The target was a translation elongation factor EFTs/EF1B dimerisation domain-containing protein.

Target sequence: MHKVIHTYTHPGGQVGVMVEASCETDFAGRTDVFGTFVHDVALQVAAMAPESVEKLMAQDYVKDGSRTIAGLLAAVKEELKEDCAITRFVRWYTVEETKV

Starting antibody Fv, numbered sequentially along its heavy (H:) and light (L:) chains: VH: QVQLPESGPRLVKPSETLSLTCSVSGESVSNVDYYWTWIRQHPGKGLEWIGNIDSLLVTQYSPSLKTRLTISIDTSKNQFYLRLNSATAADTAVYYCARGAYDLDYPPPDPLGIDVWGQGTTVTVSS VL: DIVMTQSPLSLPVTPGEPASISCRSSQSLLNINGNNLLDWYLQKPGQSPQLLIYLASSRDSGVPDRFSGSGSGTYFTLKISRVEAEDVGVYYCMQSFDLPWTFGQGTKVEIK

The two are predicted to dock like this:
Amino acid sequence: MHKVIHTYTHPGGQVGVMVEASCETDFAGRTDVFGTFVHDVALQVAAMAPESVEKLMAQDYVKDGSRTIAGLLAAVKEELKEDCAITRFVRWYTVEETKV
Amino acid sequence: QVQLPESGPRLVKPSETLSLTCSVSGESVSNVDYYWTWIRQHPGKGLEWIGNIDSLLVTQYSPSLKTRLTISIDTSKNQFYLRLNSATAADTAVYYCARGAYDLDYPPPDPLGIDVWGQGTTVTVSS
Amino acid sequence: DIVMTQSPLSLPVTPGEPASISCRSSQSLLNINGNNLLDWYLQKPGQSPQLLIYLASSRDSGVPDRFSGSGSGTYFTLKISRVEAEDVGVYYCMQSFDLPWTFGQGTKVEIK
């Protein structure tokens, strides 16, 4: 089991995301296919603020609404011939400070 | 294919609010790859950037206009808007709405230029 | 604010001649990604501006290869290898490195 953390900060610095993903081998984790997928997931989390990994997997992909995030993952697994997953994520956004 | 017509009143009285609409066709304002921007050109002068908004509703405003400025999106109408309060004669200009792209593959993401522009609309602030 | 200074401000040309426009910024436009956040725009008479070059040297889709951008840091150049009559208008550089985004004052290119 190989795990990676990918981070994304949206332009303007007001939204930030951290995504943890897994695959079976270190070699799969270094591929462009895997890296691009994890980055696309980070963009999806930033844009759609899913409440959980389960909800994230069911979302339509923001760059191509004909596909779900689960569908993108299935294509990655097929190309790499490995089991891969998104294990967890956080989404932070800046909040206005309340002085009262 | 992407088009960005501006619309709104051509004459605004001093102290009133300047309000413009950009109607976007051929692209969704919700597409995370793009930001939507307002730029103006004063009579006989060069270009001035006003501000941006993106699909996450993150705004960036020119500091000199920030206290009077609101940019917003309506995804159901596929439109974005400029609102500039307390108009003065200095706000007389041709106003453009436009689209730019981010390179979201690079951290931090870089803007890639403003590649689609509306035709522009002239707004005069006068008594 | 980052000040963008263009030279020359007026550039009369003969069709078939090369042309060169410079743009200086009051601060470096080179970011941590190694990109210079500098665009070039052309505003033809009576038209909206159109993007020519982004990231200092990348041509936008559909821009003829006679246009080229170069430079880094604080000094940038737009070159037209052979000026055509359709190239007349006002050329602007713009920085997107820091807020507010700012344009140069413009270079008017016209047929003499």

Every structure and binding outcome below was computed rather than measured.

## Mutant 1: H:D33P

H:D33, in CDR-H1, had no assignable contacts with the target (whose residues carry no prefix), because the starting design could not be placed reliably. With H:D33P, predicted binding moved downward. The pose remained uncertain, and the change was dropped.

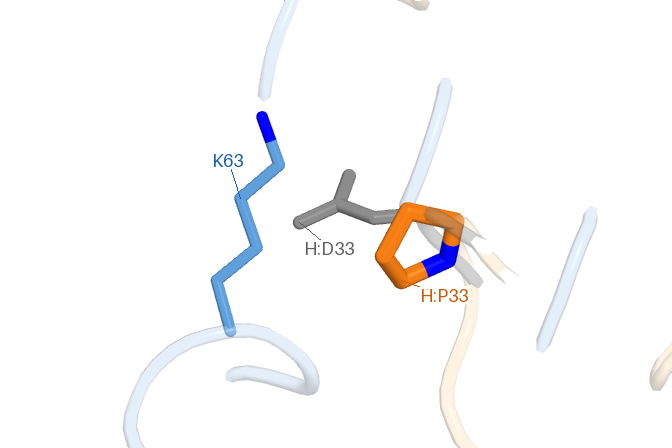
H:D33P near target K63, with the old side chain gray, the new one orange and target residues blue. Only one of the repeated predictions is pictured each time, with dashes for its possible hydrogen bonds; the discussion ignores those that don't recur across predictions.

## Mutant 2: H:D33E

H:D33E lengthened the same side chain while keeping its charge. It left the antibody a weaker predicted binder, again without a dependable pose to explain why.

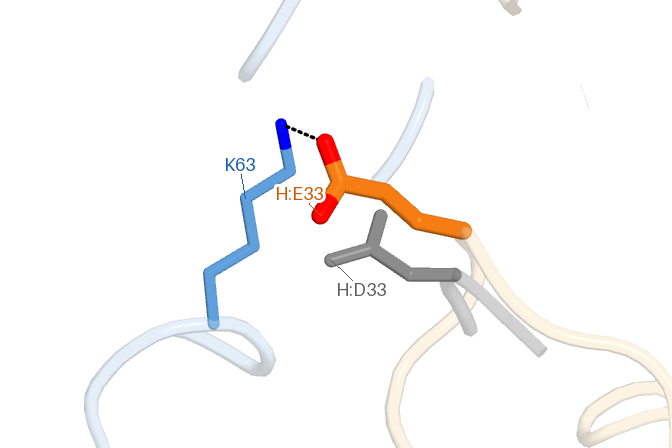
H:D33E near target K63.

## Mutant 3: H:Y102H

H:Y102H put a smaller, more polar ring into CDR-H3, where the tyrosine's partners were unknown. The computed verdict was an impaired binder. No trustworthy interface emerged.

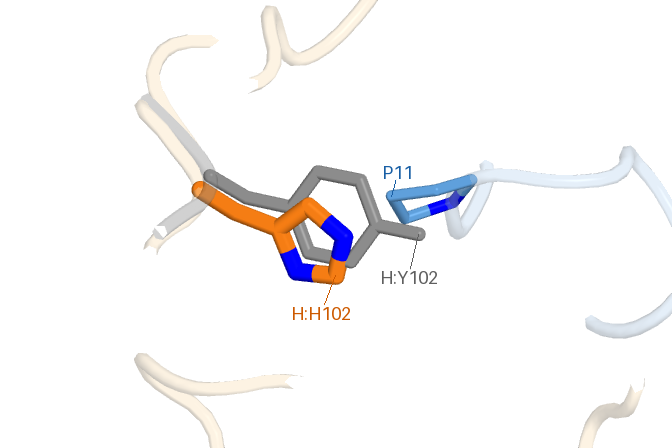
H:Y102H beside target P11.

## Mutant 4: H:Q60T + H:Y102I + H:L104S

These changes shortened one CDR-H2 and two CDR-H3 side chains, none with known contacts. Together they disfavored predicted binding. The pose stayed unresolved, and no single change could be blamed.

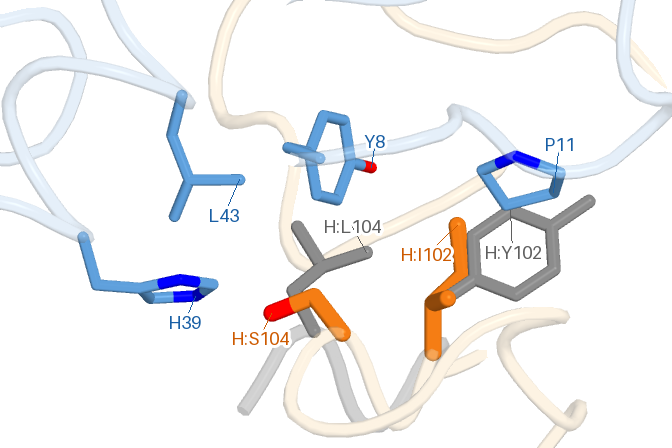
H:L104S and H:Y102I with target Y8, P11, H39 and L43.

## Mutant 5: H:L104T

H:L104T replaced the CDR-H3 leucine alone with a small polar residue. Modelled binding fell relative to the parent. Lost hydrophobic surface was a possible cause, but there was no reliable pose to confirm it.

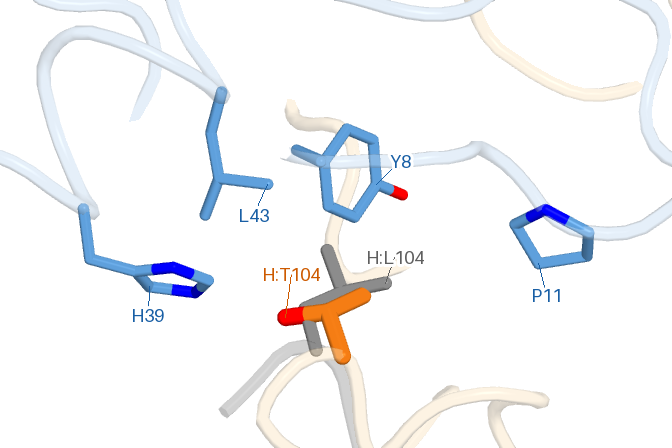
H:L104T with target Y8, P11, H39 and L43.

## Mutant 6: H:Y35F

H:Y35F removed a hydroxyl from a CDR-H1 residue with no established partner. It left an about equally good predicted binder, still not confidently placed. The parent was retained.

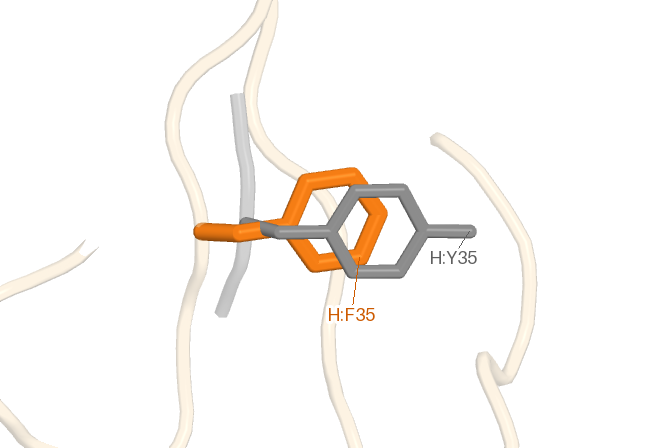
H:Y35F, with no target residue close enough to draw.

## Mutant 7: H:L56R

H:L56R exchanged a CDR-H2 leucine, its contacts undefined, for a long, positively charged side chain. The prediction was an impaired binder. The pose was too uncertain to supply a reason.

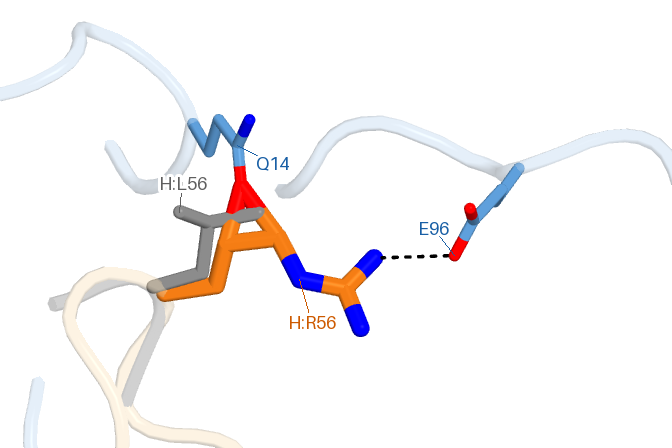
H:L56R with target Q14 and E96, the old binder laid onto the new pose.

## Mutant 8: H:P111I

H:P111I replaced a CDR-H3 proline in the still unplaced starting design. The change strongly favored predicted binding, and this mutant became the parent.

A defined pose appeared, with H:I111 packed against P11 in a target loop. Isoleucine offers a nonpolar surface suited to a proline ring. Removing the binder's own proline also relaxed a backbone constraint, which may have let CDR-H3 settle against the target.

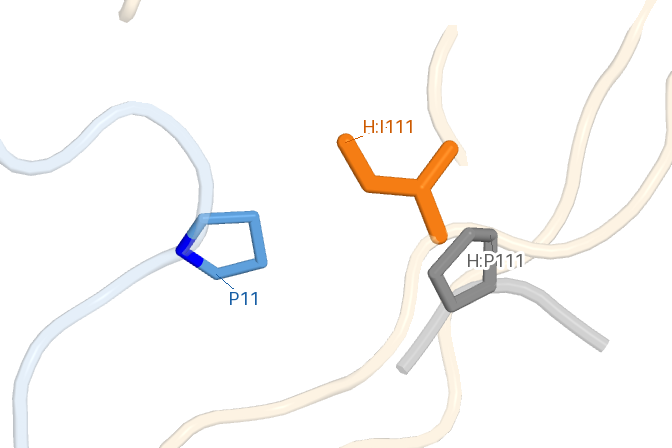
H:P111I beside target P11.

## Mutant 9: H:Y106F

H:Y106, in CDR-H3, only grazed H39 on a target helix. After H:Y106F, predicted binding dropped sharply, and the change was discarded. Phenylalanine grazed H39 in the same way, so the contacts did not explain the cost of losing the hydroxyl.

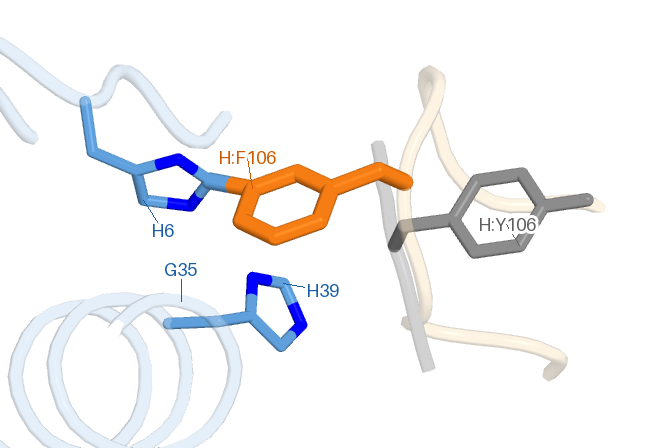
H:Y106F with target H6, G35 and H39.

## Mutant 10: H:P108H

H:P108, another CDR-H3 proline, made no persistent contact with the target. H:P108H left the antibody a stronger predicted binder and was carried forward. Histidine made no lasting contact either, suggesting an indirect benefit, perhaps through the shape of the loop.

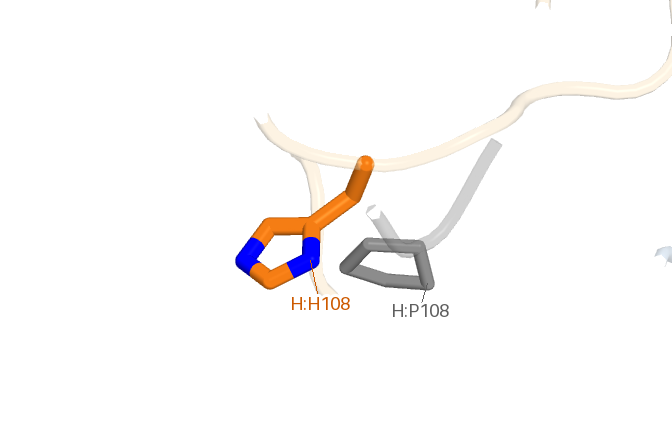
H:P108H, the old binder laid onto the new pose, with no target residue close enough to draw.

## Mutant 11: H:Y102P

In this parent, H:Y102 packed against target H10 and P11. The computed verdict on H:Y102P was a severely impaired binder. The reliable pose disappeared. Proline removed a broad ring and constrained the backbone; since histidine had also fared poorly here, tyrosine probably fitted this target loop particularly well.

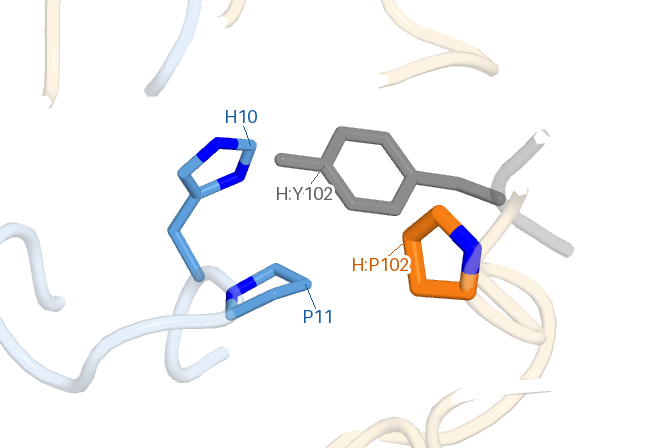
H:Y102P with target H10 and P11.

## Mutant 12: H:L56I

H:L56 lay against target H10 and the helix residues A46 and A47. H:L56I had a roughly neutral influence on predicted binding and was not adopted. Isoleucine kept H10 and A47 but lost A46, while H:Q60 lost its packing on G12. This largely nonpolar patch apparently accepted either aliphatic shape, consistent with the earlier setback from arginine.

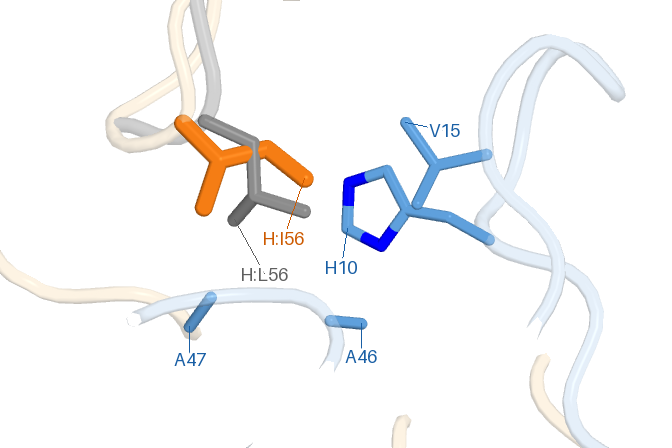
H:L56I with target H10, V15, A46 and A47.

## Mutant 13: H:D54S + H:Y61A + H:P107L

In CDR-H2, H:D54 hydrogen-bonded to target H10 and H:Y61 brushed K99; in CDR-H3, H:P107 lightly touched H6 and H39. With all three changed, modelled binding moved far downward. The mutant could no longer be placed with confidence. A broken hydrogen bond or a reshaped CDR-H3 could have been responsible, but the effects were not separable.

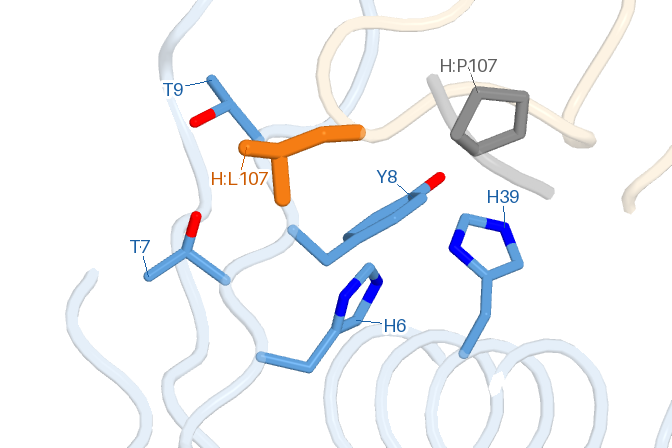
H:P107L with target H6, T7, Y8, T9 and H39, the mutant laid onto the parent's pose.

## Mutant 14: H:I111L

H:I111 packed on target P11. H:I111L left an about equally good predicted binder, so isoleucine stayed.

Leucine made only glancing contact with P11. H:P107 gained a backbone hydrogen bond with T9, while packing was lost between H:Q60 and G12 and between H:Y106 and both H6 and G35. These shifts may have offset one another. They also suggested that the gain in mutant 8 owed something to removing proline, beyond close packing on P11.

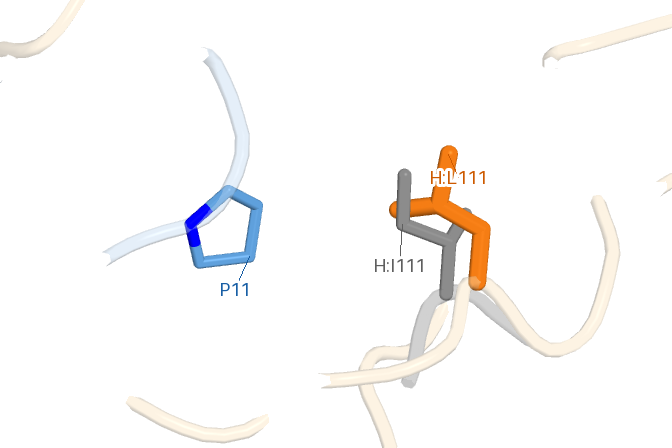
H:I111L beside target P11.

## Mutant 15: H:Y61S

H:Y61S removed the ring that brushed target K99. The predicted verdict was an equivalent binder, and the parent stood. Serine made no regular contact, so the ring seemed dispensable, which pointed toward the other changes as the cause of the loss in mutant 13.

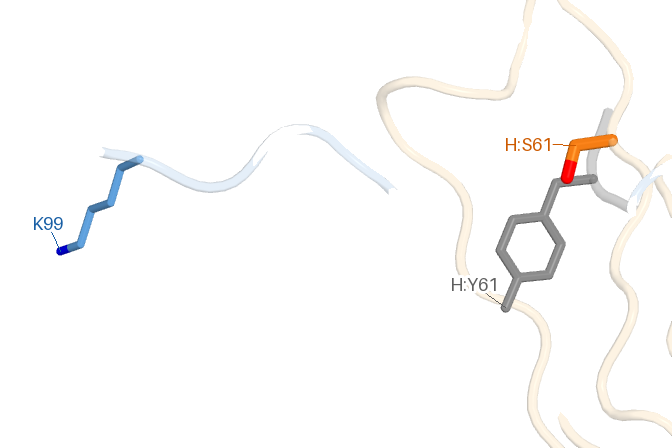
H:Y61S near target K99.

## Mutant 16: H:D33Q + H:Y106K + L:L99T

In the parent, H:D33 formed a salt bridge with target K63. H:Y106 now packed on H6, G35, T36 and H39, with a backbone hydrogen bond to H39, while L:L99 in CDR-L3 had no stable contact. Together the changes favored predicted binding, and all three were kept.

Neither H:Q33 nor L:T99 held a contact, and H:K106 only skimmed Y8 and H39. Elsewhere, H:D54 gained packing on H10 and H:P107 formed a backbone hydrogen bond with T9, while H:Q60 lost its packing on G12 and H:L104 on P11. A better seating of the loops may have outweighed the losses, though no single change could be credited.

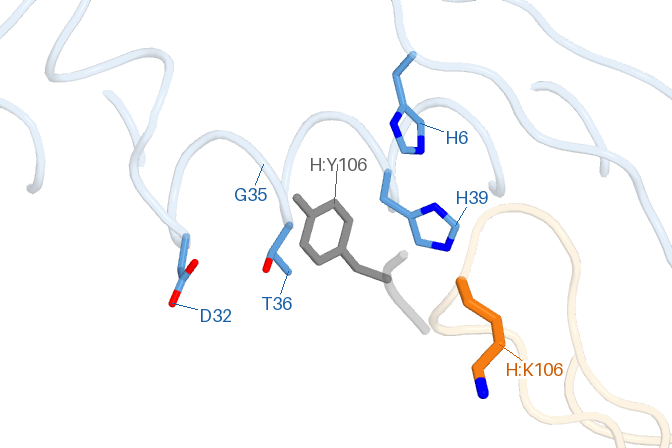
H:Y106K with target H6, D32, G35, T36 and H39.

## Mutant 17: L:F97Y

L:F97, in CDR-L3, did not consistently reach the target. With L:F97Y, predicted binding moved neither up nor down to any real extent, and the parent was kept. The added hydroxyl found no steady target partner, which probably explained the indifference.

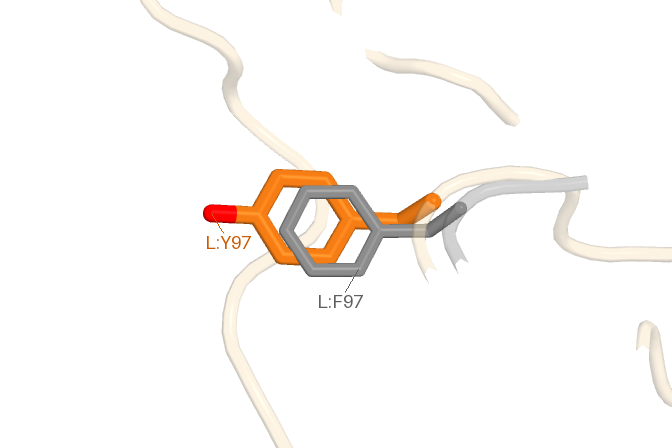
L:F97Y, with no target residue close enough to draw.

## Mutant 18: H:V32L + H:L104F + H:D105N

H:V32, in CDR-H1, packed on target V62. In CDR-H3, H:L104 packed on L43 and hydrogen-bonded through its backbone to H39, and H:D105 formed a salt bridge with K63. The three changes left a much weaker predicted binder and were rejected.

H:L32 packed on L43 instead of V62, H:F104 kept leucine's contacts and added K63, and H:H108 gained packing on T9. Neutral H:N105 merely brushed H39 and K63. Losing the charge pair, or crowding two larger side chains around L43, plausibly outweighed the added contacts.

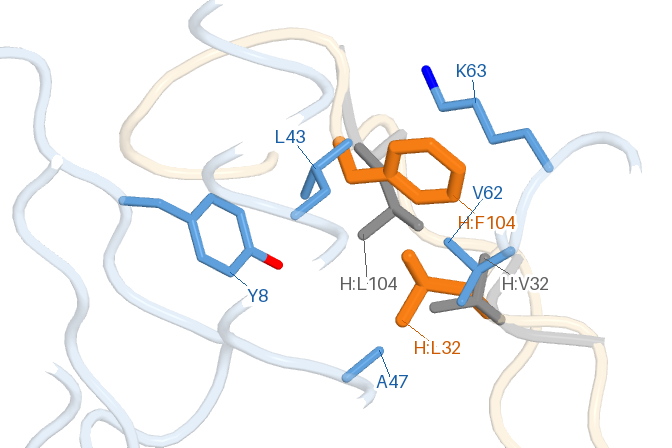
H:L104F and H:V32L with target Y8, L43, A47, V62 and K63.

## What the target wanted

The best design was mutant 16, carrying H:D33Q + H:Y106K + H:P108H + H:P111I + L:L99T. It had a confidently modelled interface and far better predicted binding than the start.

Final sequence: VH: QVQLPESGPRLVKPSETLSLTCSVSGESVSNVQYYWTWIRQHPGKGLEWIGNIDSLLVTQYSPSLKTRLTISIDTSKNQFYLRLNSATAADTAVYYCARGAYDLDKPHPDILGIDVWGQGTTVTVSS VL: DIVMTQSPLSLPVTPGEPASISCRSSQSLLNINGNNLLDWYLQKPGQSPQLLIYLASSRDSGVPDRFSGSGSGTYFTLKISRVEAEDVGVYYCMQSFDTPWTFGQGTKVEIK

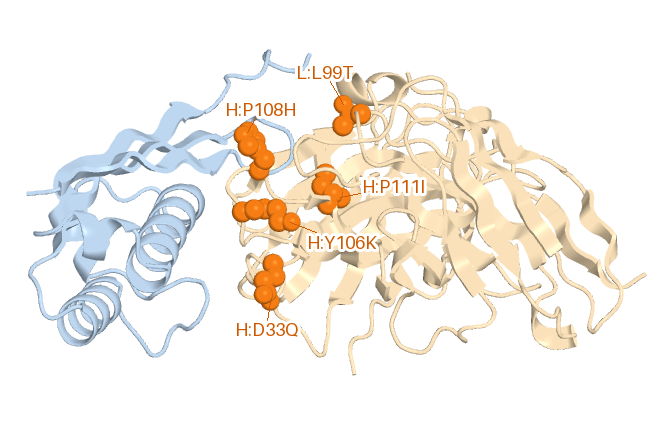
The final complex, target pale blue and binder pale orange, with side chains that differ from the start as orange spheres.

The predictions favored a heavy-chain grip around the target's H10–P11 loop: tyrosine at H:102 on both residues, an aliphatic side chain at H:111 beside P11, and leucine or isoleucine at H:56 between H10 and the helix. H:D54 hydrogen-bonded to H10, H:V58 packed on H10 and Q14, and H:P109 lay on Y8 and P11.

Around this center, the favored design placed modest hydrophobic side chains at H:32 and H:104 against V62 and L43, and an acid at H:105 against K63, although these preferences rested largely on combined changes. Backbone hydrogen bonds linked H:P107 to T9, H:L104 to H39, H:T59 to Q14 and framework H:K66 to K99. H:61 and L:97 tolerated the substitutions tried.

The predictions argued against proline at H:102, H:108 or H:111, phenylalanine at H:106, and enlarging H:32 and H:104 while neutralizing H:105. Proline or glutamate at H:33, arginine at H:56, histidine at H:102 and threonine at H:104 were also disfavored, though only before a reliable pose existed.